# Designing a Minibinder Against the Ricin B Lectin Domain-Containing Protein of Phlebopus sp. FC_14

The target is a ricin B lectin domain-containing protein from Phlebopus sp. FC_14.

Target sequence: MSSPLPDGNYRIINVAYGNLDADLIDGYVIGGPTDSPSTTNVWTLKNVGANQVTLLNAYANNFASLFIKDESVAGSQTATTWALVSSKANEYLITVGDAQELAWKLLGPWVGAPVQLEASVKSDTTENWTFEPV

Starting minibinder, the first parent sequence: NEKEEMKEAIKKIIEKVDFPFIRLGMSLNKLEVIAKKAGTEQGKEIIKIIDEIHPEANEILYKIKNKLKEMLRIVEQ

Predicted structure:
Amino acid sequence: MSSPLPDGNYRIINVAYGNLDADLIDGYVIGGPTDSPSTTNVWTLKNVGANQVTLLNAYANNFASLFIKDESVAGSQTATTWALVSSKANEYLITVGDAQELAWKLLGPWVGAPVQLEASVKSDTTENWTFEPV
Amino acid sequence: NEKEEMKEAIKKIIEKVDFPFIRLGMSLNKLEVIAKKAGTEQGKEIIKIIDEIHPEANEILYKIKNKLKEMLRIVEQ
Repeated sequence: MSSPLPDGNYRIINVAYGNLDADLIDGYVIGGPTDSPSTTNVWTLKNVGANQVTLLNAYANNFASLFIKDESVAGSQTATTWALVSSKANEYLITVGDAQELAWKLLGPWVGAPVQLEASVKSDTTENWTFEPV
Repeated sequence: NEKEEMKEAIKKIIEKVDFPFIRLGMSLNKLEVIAKKAGTEQGKEIIKIIDEIHPEANEILYKIKNKLKEMLRIVEQ
């Protein structure tokens, strides 16, 4: 095991907007209600290297992947490997890049708000996530 | 019986109610991108209205969900 979290199934809850989690809807990762009964917000985390994880959506059977063109996180059969960067106990940035320079950011407090890759800022609670086992 | 039928129907509505609101939010995000690209005064006015719709739609969704949960409590007592 080479990341802070064991392999397993998680909901990925935004710290700033705690009523929203990462949800894969119509091919994009967006903020969805945490009280949803759907598995579109359930992610299988698998450690695949030294602080390298893949995130597979339980409903779509697609990986969370970088879409470079618009810096979104999208569903793809080609996985992006993410690095989890601890900011506080049980709070993580979900990062990509050799220097972990880009992180998942939830752009607003409403359902359907986009998740985009933005410059990593450990103190930005919109870039911080908790992983709740399912 | 009708009690069990009501319970199951309400649960099915609760399972589905989020998706129209999520998709509305996603569609408004796409419109915002287009409006920003336009770089016009019309685009700025549309963005302003989008920023008003998001919190209103969110409030309506959670009000509806609370009423659906109330229906379940009534049926389950």

Structures and binding changes alike are computed, not measured: each comparison reflects how favorably a structure prediction model rates the variant's interface.

## K to R at position 65

Does K to R at position 65 damage binding to the target? In the parent sequence, the binder's K65 sits on helix 2 and forms a salt bridge with the target's D35.

It doesn't; binding is predicted to improve. R65 keeps the salt bridge with D35 and also rests against the target's P33. On helix 1, K11 and I14 now touch P37, E15 reaches S38, and D18 no longer sits near P33 or the like-charged D35. A likely reason is that arginine is larger than lysine and equally positive, so it can hold the acid and cover the proline together. The mutation is kept, and the parent sequence now carries R65.

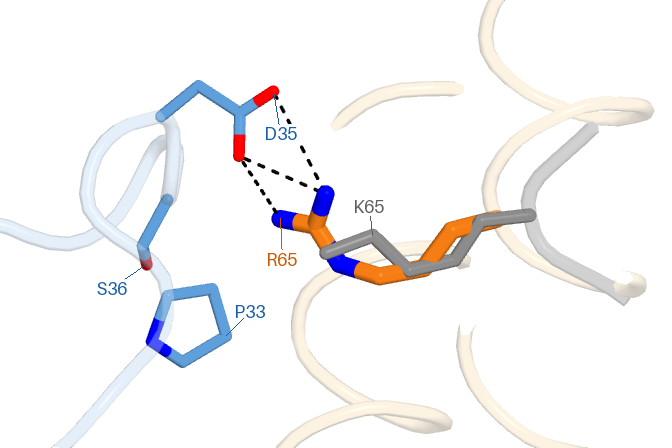
K to R at position 65, with the old side chain in gray, the new one in orange and the target's P33, D35 and S36 in blue. The close-ups each come from a single predicted structure, whose polar contacts are dashed; the text goes by what most predictions agree on, which may be fewer bonds.

## I to Q at position 22, with N to M at position 29

Take a candidate with two mutations on helix 1, I to Q at position 22 and N to M at position 29, and rank it against the parent sequence: which binds the target more strongly? I22 lies in a greasy patch made by the target's I25, I30, P33 and V111. N29 hydrogen-bonds through its side chain to the backbone of G112 and touches P114.

The parent sequence is predicted to bind far more strongly. Q22 picks up a hydrogen bond to D23 and still touches I25, I30 and V111, but it loses P33. M29 stays against P114 without the hydrogen bond to G112. One plausible reading is that a polar side chain suits the greasy patch poorly and that a nonpolar one cannot replace N29's hydrogen bond. The two mutations arrive together, so their shares of the loss are unknown. The parent sequence stays as it was.

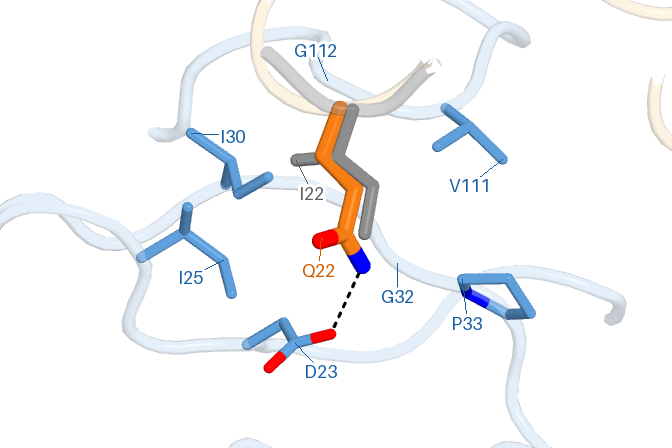
I to Q at position 22, with the target's D23, I25, I30, G32, P33, V111 and G112.

## G to A at position 25, with A to N at position 35

Would swapping the parent sequence for one with G to A at position 25 and A to N at position 35 improve the design? Both positions are on helix 1. G25 lies near the target's W110, V111 and G112 but makes only slight contact, and A35 has no lasting contact with the target.

Yes, an improvement is predicted. A25 now sits against G112, while N35 still has no steady partner. Nearby, M26 gains Y28 and gives up G112, and Y62 on helix 2 gains V111. Alanine's small nonpolar side chain may fill space that glycine leaves open, but nothing here separates its effect from that of N35. Both mutations are carried forward, so the parent sequence now has A25, N35 and R65.

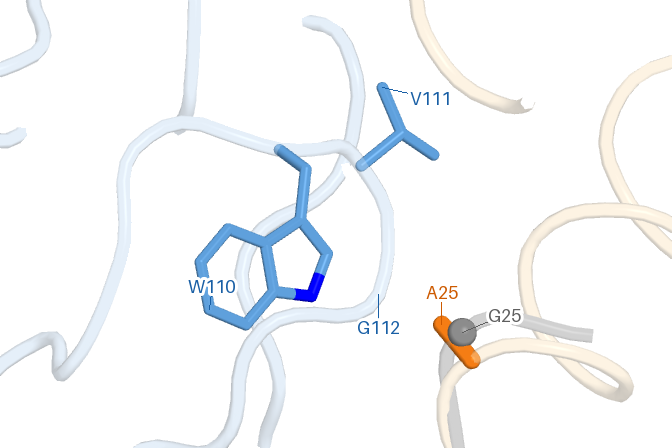
G to A at position 25, with the target's W110, V111 and G112.

## E to D at position 59, with R to K at position 65

Is the candidate with E to D at position 59 and R to K at position 65 predicted to be the better binder? Both mutations fall on helix 2. E59 has no steady contact with the target, whereas R65 pairs with D35 and covers P33.

No, it is predicted to be worse. D59 makes no steady contact either. K65 holds the salt bridge with D35 but leaves P33, and the helix 1 contacts from K11 and I14 to P37 and from E15 to S38 disappear. D18 moves against P33 and I22 against G112, without making up the difference. The shorter reach of lysine over the proline is a reasonable suspect, though this pair alone cannot rule out a part for D59. The parent sequence is unchanged.

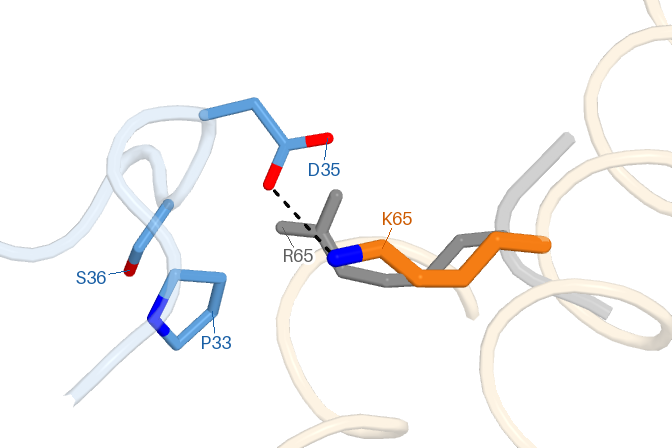
R to K at position 65, with the target's P33, D35 and S36.

## E to M at position 15

How does the candidate with E to M at position 15 bind the target compared with the parent sequence? E15 is on helix 1, where it touches the target's P37 and S38.

It is predicted to bind just as the parent does. M15 rests on the same two residues, and neighboring F19 also comes up against S38. Neither P37 nor S38 carries a charge, so the glutamate's negative charge probably has no strong partner to lose here, while methionine offers enough surface to keep the contact. With no gain to justify a swap, the parent sequence keeps E15.

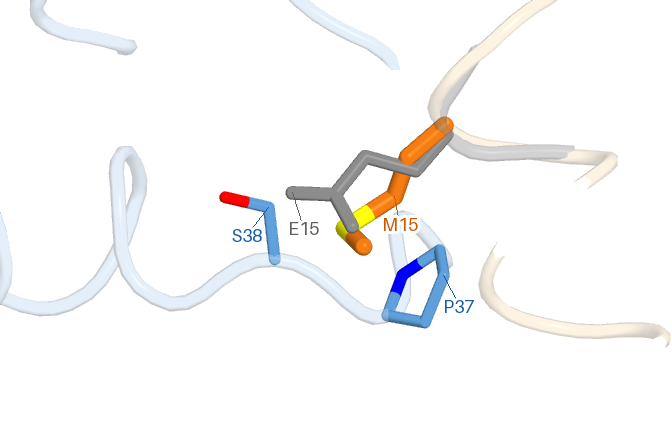
E to M at position 15, with the target's P37 and S38.

## L to F at position 61, with K to E at position 69

How does a candidate with L to F at position 61 and K to E at position 69 compare with the parent sequence in its affinity for the target? On helix 2, L61 packs against the target's V111, and K69 forms a salt bridge with D35.

It is predicted to match the parent closely. F61 keeps V111 and extends to P33, as its larger aromatic side chain would allow. E69, by contrast, places a negative charge near the negative D35 where there used to be a salt bridge. R65 also leaves P33, E15 leaves S38, Y62 leaves V111, and I22 gains G112. A gain at one position could be hiding a cost at the other, but the pair does not show whether that happens. The parent sequence is retained.

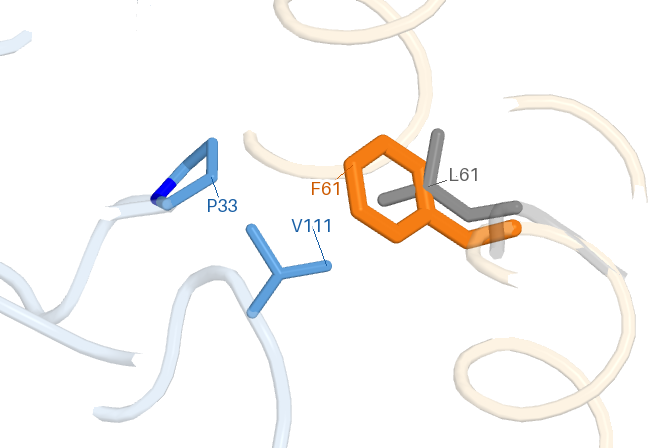
L to F at position 61, with the target's P33 and V111.

## M to E at position 26

Does M to E at position 26 damage binding to the target? The binder's M26, on helix 1, lies against the target's I25, Y28 and I30.

It does; binding is predicted to suffer badly. E26 loses all three of those contacts and ends up near the target's own D26, an acid beside an acid. The probable cause is twofold: a charged side chain is poorly suited to a greasy surface, and its negative charge is repelled by the aspartate. The parent sequence keeps M26.

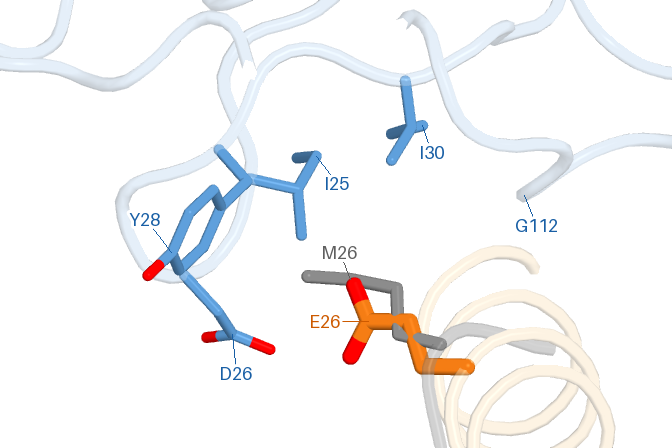
M to E at position 26, with the target's I25, D26, Y28, I30 and G112.

## R to K at position 65

Rank R to K at position 65, now on its own, against the parent sequence: which binds the target more strongly? As before, R65 starts with a salt bridge to D35 and a contact with P33.

The parent sequence is predicted to bind more strongly. K65 again keeps the salt bridge and loses the proline. K11 no longer touches P37, E15 no longer touches S38, and D18 returns to P33 and to the neighborhood of the like-charged D35. Since the mutation is alone this time, the predicted loss belongs to it, which suggests that positive charge is only part of what arginine supplies. R65 stays in the parent sequence.

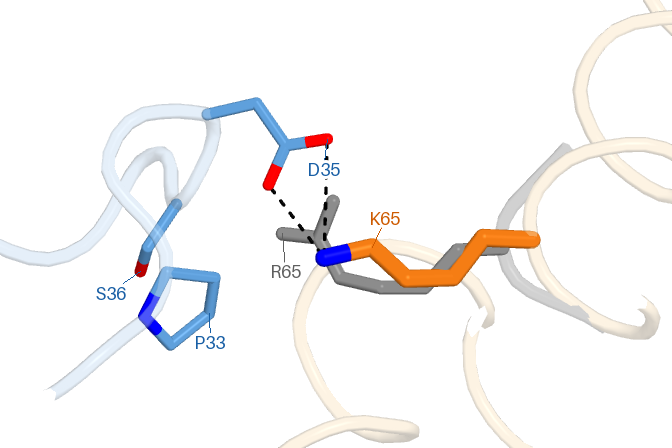
R to K at position 65, with the target's P33, D35 and S36.

## F to I at position 21, with R to L at position 65

Would swapping the parent sequence for a candidate with F to I at position 21 and R to L at position 65 improve the design? F21, on helix 1, only grazes the target's V111. R65, on helix 2, holds both P33 and D35.

No, a large setback is predicted. I21 has no steady contact with the target. L65 still covers P33, but being uncharged it cannot form the salt bridge with D35. F19 gains S38 and K69 gains a packing contact with D35, neither of which rescues the design. The missing charge at position 65 is the likelier culprit, although the change from F21 could contribute as well. The parent sequence remains in place.

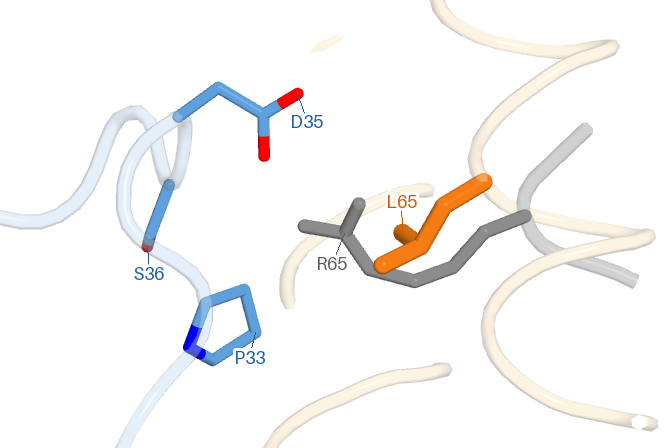
R to L at position 65, with the target's P33, D35 and S36.

## V to A at position 33

Is the candidate with V to A at position 33 predicted to be the better binder? V33 is on helix 1 and has no steady contact with the target.

No, it is predicted to be comparable. A33 has no steady contact either, and the rest of the interface is essentially the same. Trimming a side chain that does not meet the target would be expected to matter little to binding. The parent sequence keeps V33.

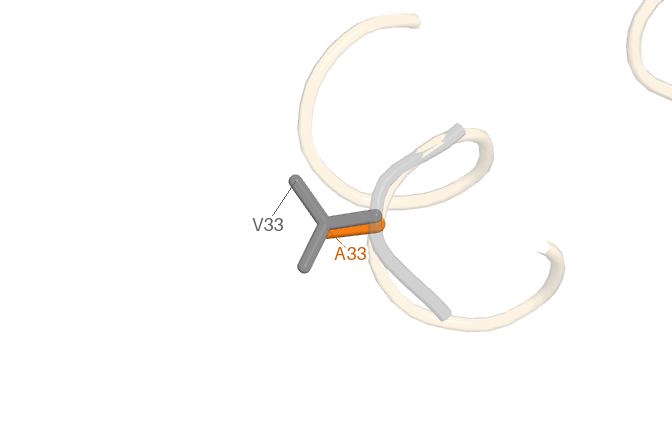
V to A at position 33, where no target residue is close enough to be drawn.

## K to L at position 11, with H to F at position 54

How does the candidate with K to L at position 11 and H to F at position 54 bind the target compared with the parent sequence? K11, on helix 1, lies against P37. H54, on helix 2, both packs on W110 and hydrogen-bonds to it.

It is predicted to bind just as the parent does. L11 still touches P37, and F54 still packs on W110 without the hydrogen bond. Phenylalanine is aromatic and nonpolar, so its packing against tryptophan may compensate for the lost polar contact, though a small effect from either mutation could be masked by the other. Neither is adopted.

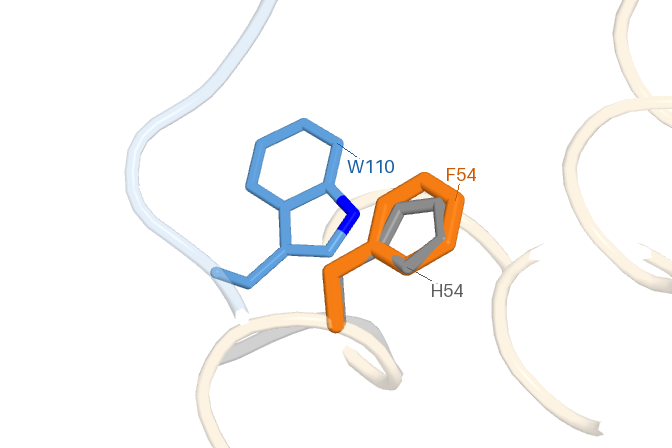
H to F at position 54, with the target's W110.

## H to I at position 54, with R to N at position 65

How does a candidate with H to I at position 54 and R to N at position 65 compare with the parent sequence in its affinity for the target? H54 packs on and hydrogen-bonds to W110, while R65 serves P33 and D35.

It is predicted to fall far short of the parent. I54 keeps only the packing on W110, and N65 has no steady contact with the target at all. Asparagine is short and uncharged, so it probably cannot replace either half of arginine's work. I54 may add to the loss, and the pair leaves that open. The parent sequence keeps H54 and R65.

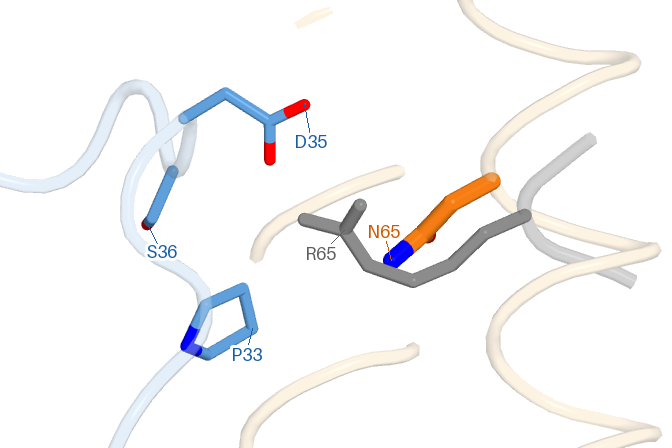
R to N at position 65, with the target's P33, D35 and S36.

## L to K at position 61

Does L to K at position 61 damage binding to the target? L61 sits on helix 2 against the target's V111.

It does; binding is predicted to suffer badly. The model gives no dependable placement for K61, so no new contact can be read from it. A positively charged side chain is a poor match for a nonpolar valine, which fits the predicted loss. L61 stays.

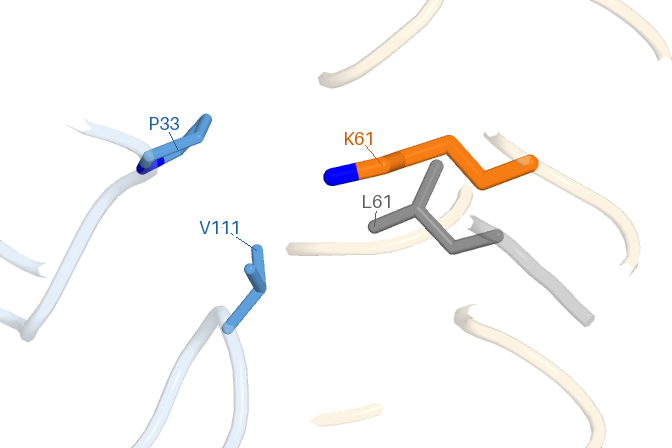
L to K at position 61, with the target's P33 and V111.

## R to K at position 23

Rank R to K at position 23 against the parent sequence: which binds the target more strongly? R23, on helix 1, packs against the target's D26 and forms a salt bridge with it.

Neither; the two are predicted to be equivalent. K23 preserves both the packing and the salt bridge, and the one visible loss is M26's contact with Y28. Here the positive charge seems to be what counts, and lysine supplies it as well as arginine does. The parent sequence keeps R23.

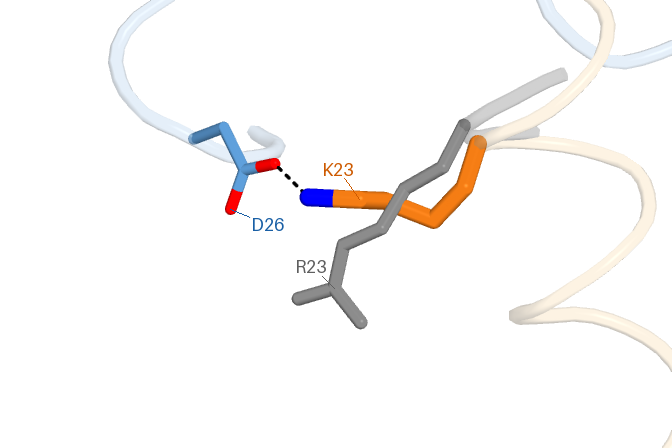
R to K at position 23, with the target's D26.

## K to R at position 11, with F to M at position 19

Would swapping the parent sequence for a candidate with K to R at position 11 and F to M at position 19 improve the design? Both residues are on helix 1, K11 against P37 and F19 against I25.

No, it is predicted to be a lateral change. R11 still touches P37 and M19 still touches I25. Methionine, like phenylalanine, is large and nonpolar, which may be all that I25 requires. The parent sequence is not altered.

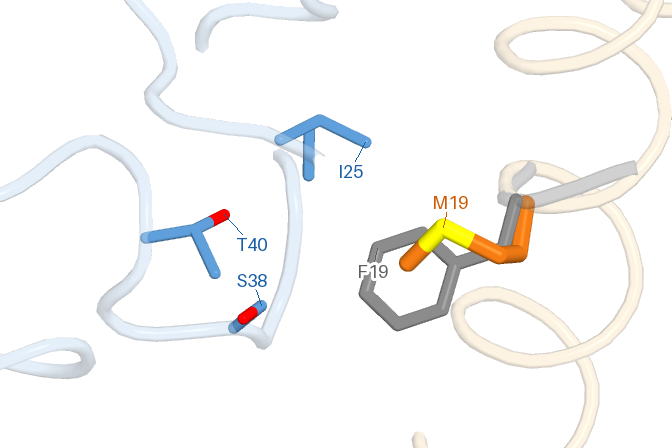
F to M at position 19, with the target's I25, S38 and T40.

## K to R at position 11

Is the candidate with K to R at position 11 alone predicted to be the better binder? K11 starts from its contact with the target's P37.

No, it is predicted to be comparable. R11 rests on the same proline. One long, positively charged side chain replaces another, so little change is expected. The parent sequence keeps K11.

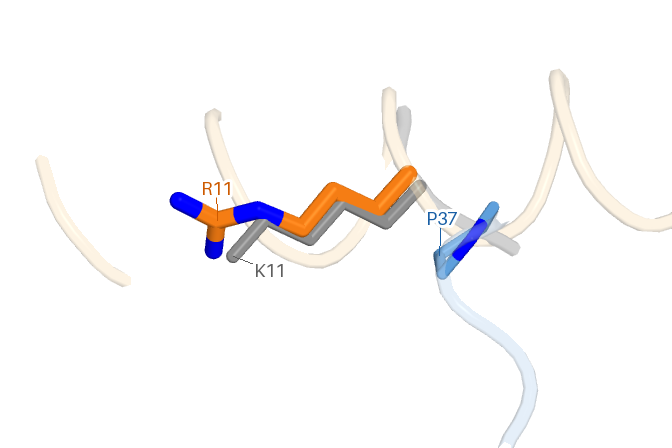
K to R at position 11, with the target's P37.

## R to Y at position 65

How does the candidate with R to Y at position 65 bind the target compared with the parent sequence? R65 again begins with its salt bridge to D35 and its contact with P33.

It is predicted to bind much more weakly. Y65 still covers P33, but the salt bridge is gone. D18 moves against P33 and near the like-charged D23, I22 gains G112, K11 loses P37 and M26 loses I30. Tyrosine is large and aromatic but carries no positive charge, so size alone does not appear to satisfy this site. R65 remains.

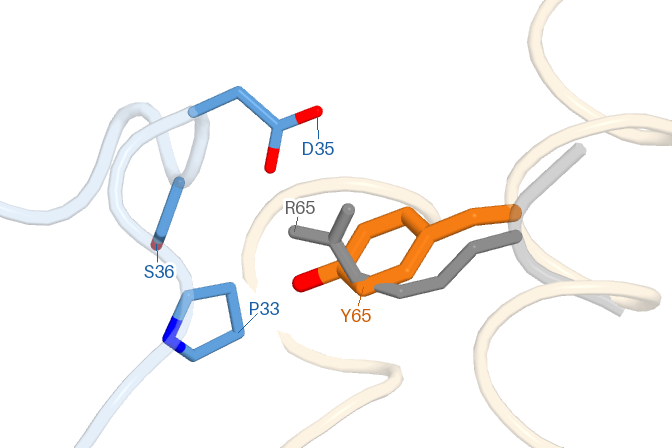
R to Y at position 65, with the target's P33, D35 and S36.

## The resulting design

The overall best is the parent sequence carrying K to R at position 65, G to A at position 25 and A to N at position 35. It is predicted to bind far better than the starting design.

Final minibinder: NEKEEMKEAIKKIIEKVDFPFIRLAMSLNKLEVINKKAGTEQGKEIIKIIDEIHPEANEILYKIRNKLKEMLRIVEQ

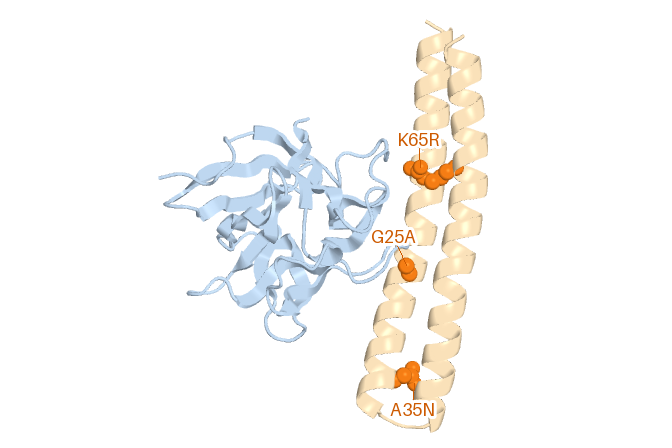
The whole final complex, with the target in pale blue, the binder in pale orange and the side chains that differ from the start as orange spheres.

## What this target wants from a binder

The predictions favor a binder that matches a greasy surface flanked by acids. Position 65 is the most thoroughly tested. Arginine does best there, holding D35 and covering P33; lysine keeps the charge but loses the proline, and the uncharged replacements fare much worse, though two of those three came with a second mutation.

Positions 26 and 61 call for nonpolar side chains. A glutamate at 26 or a lysine at 61 is predicted to be very costly. Isoleucine at 22 and asparagine at 29 look worth keeping, but they were changed only together, so which matters more is unsettled. Position 23 needs a positive charge facing the target's D26, and either arginine or lysine serves.

Other positions are more forgiving. Position 11 accepts arginine, position 15 accepts methionine, and position 19 appears to accept methionine. Position 54 seems to tolerate phenylalanine against W110. Small alanine at 25 is a sensible choice beside G112, with the caveat that it arrived together with N35.

What to avoid, on these predictions, is a charge placed against the nonpolar patch, a negative side chain close to the target's D26, and the loss of positive charge at position 65.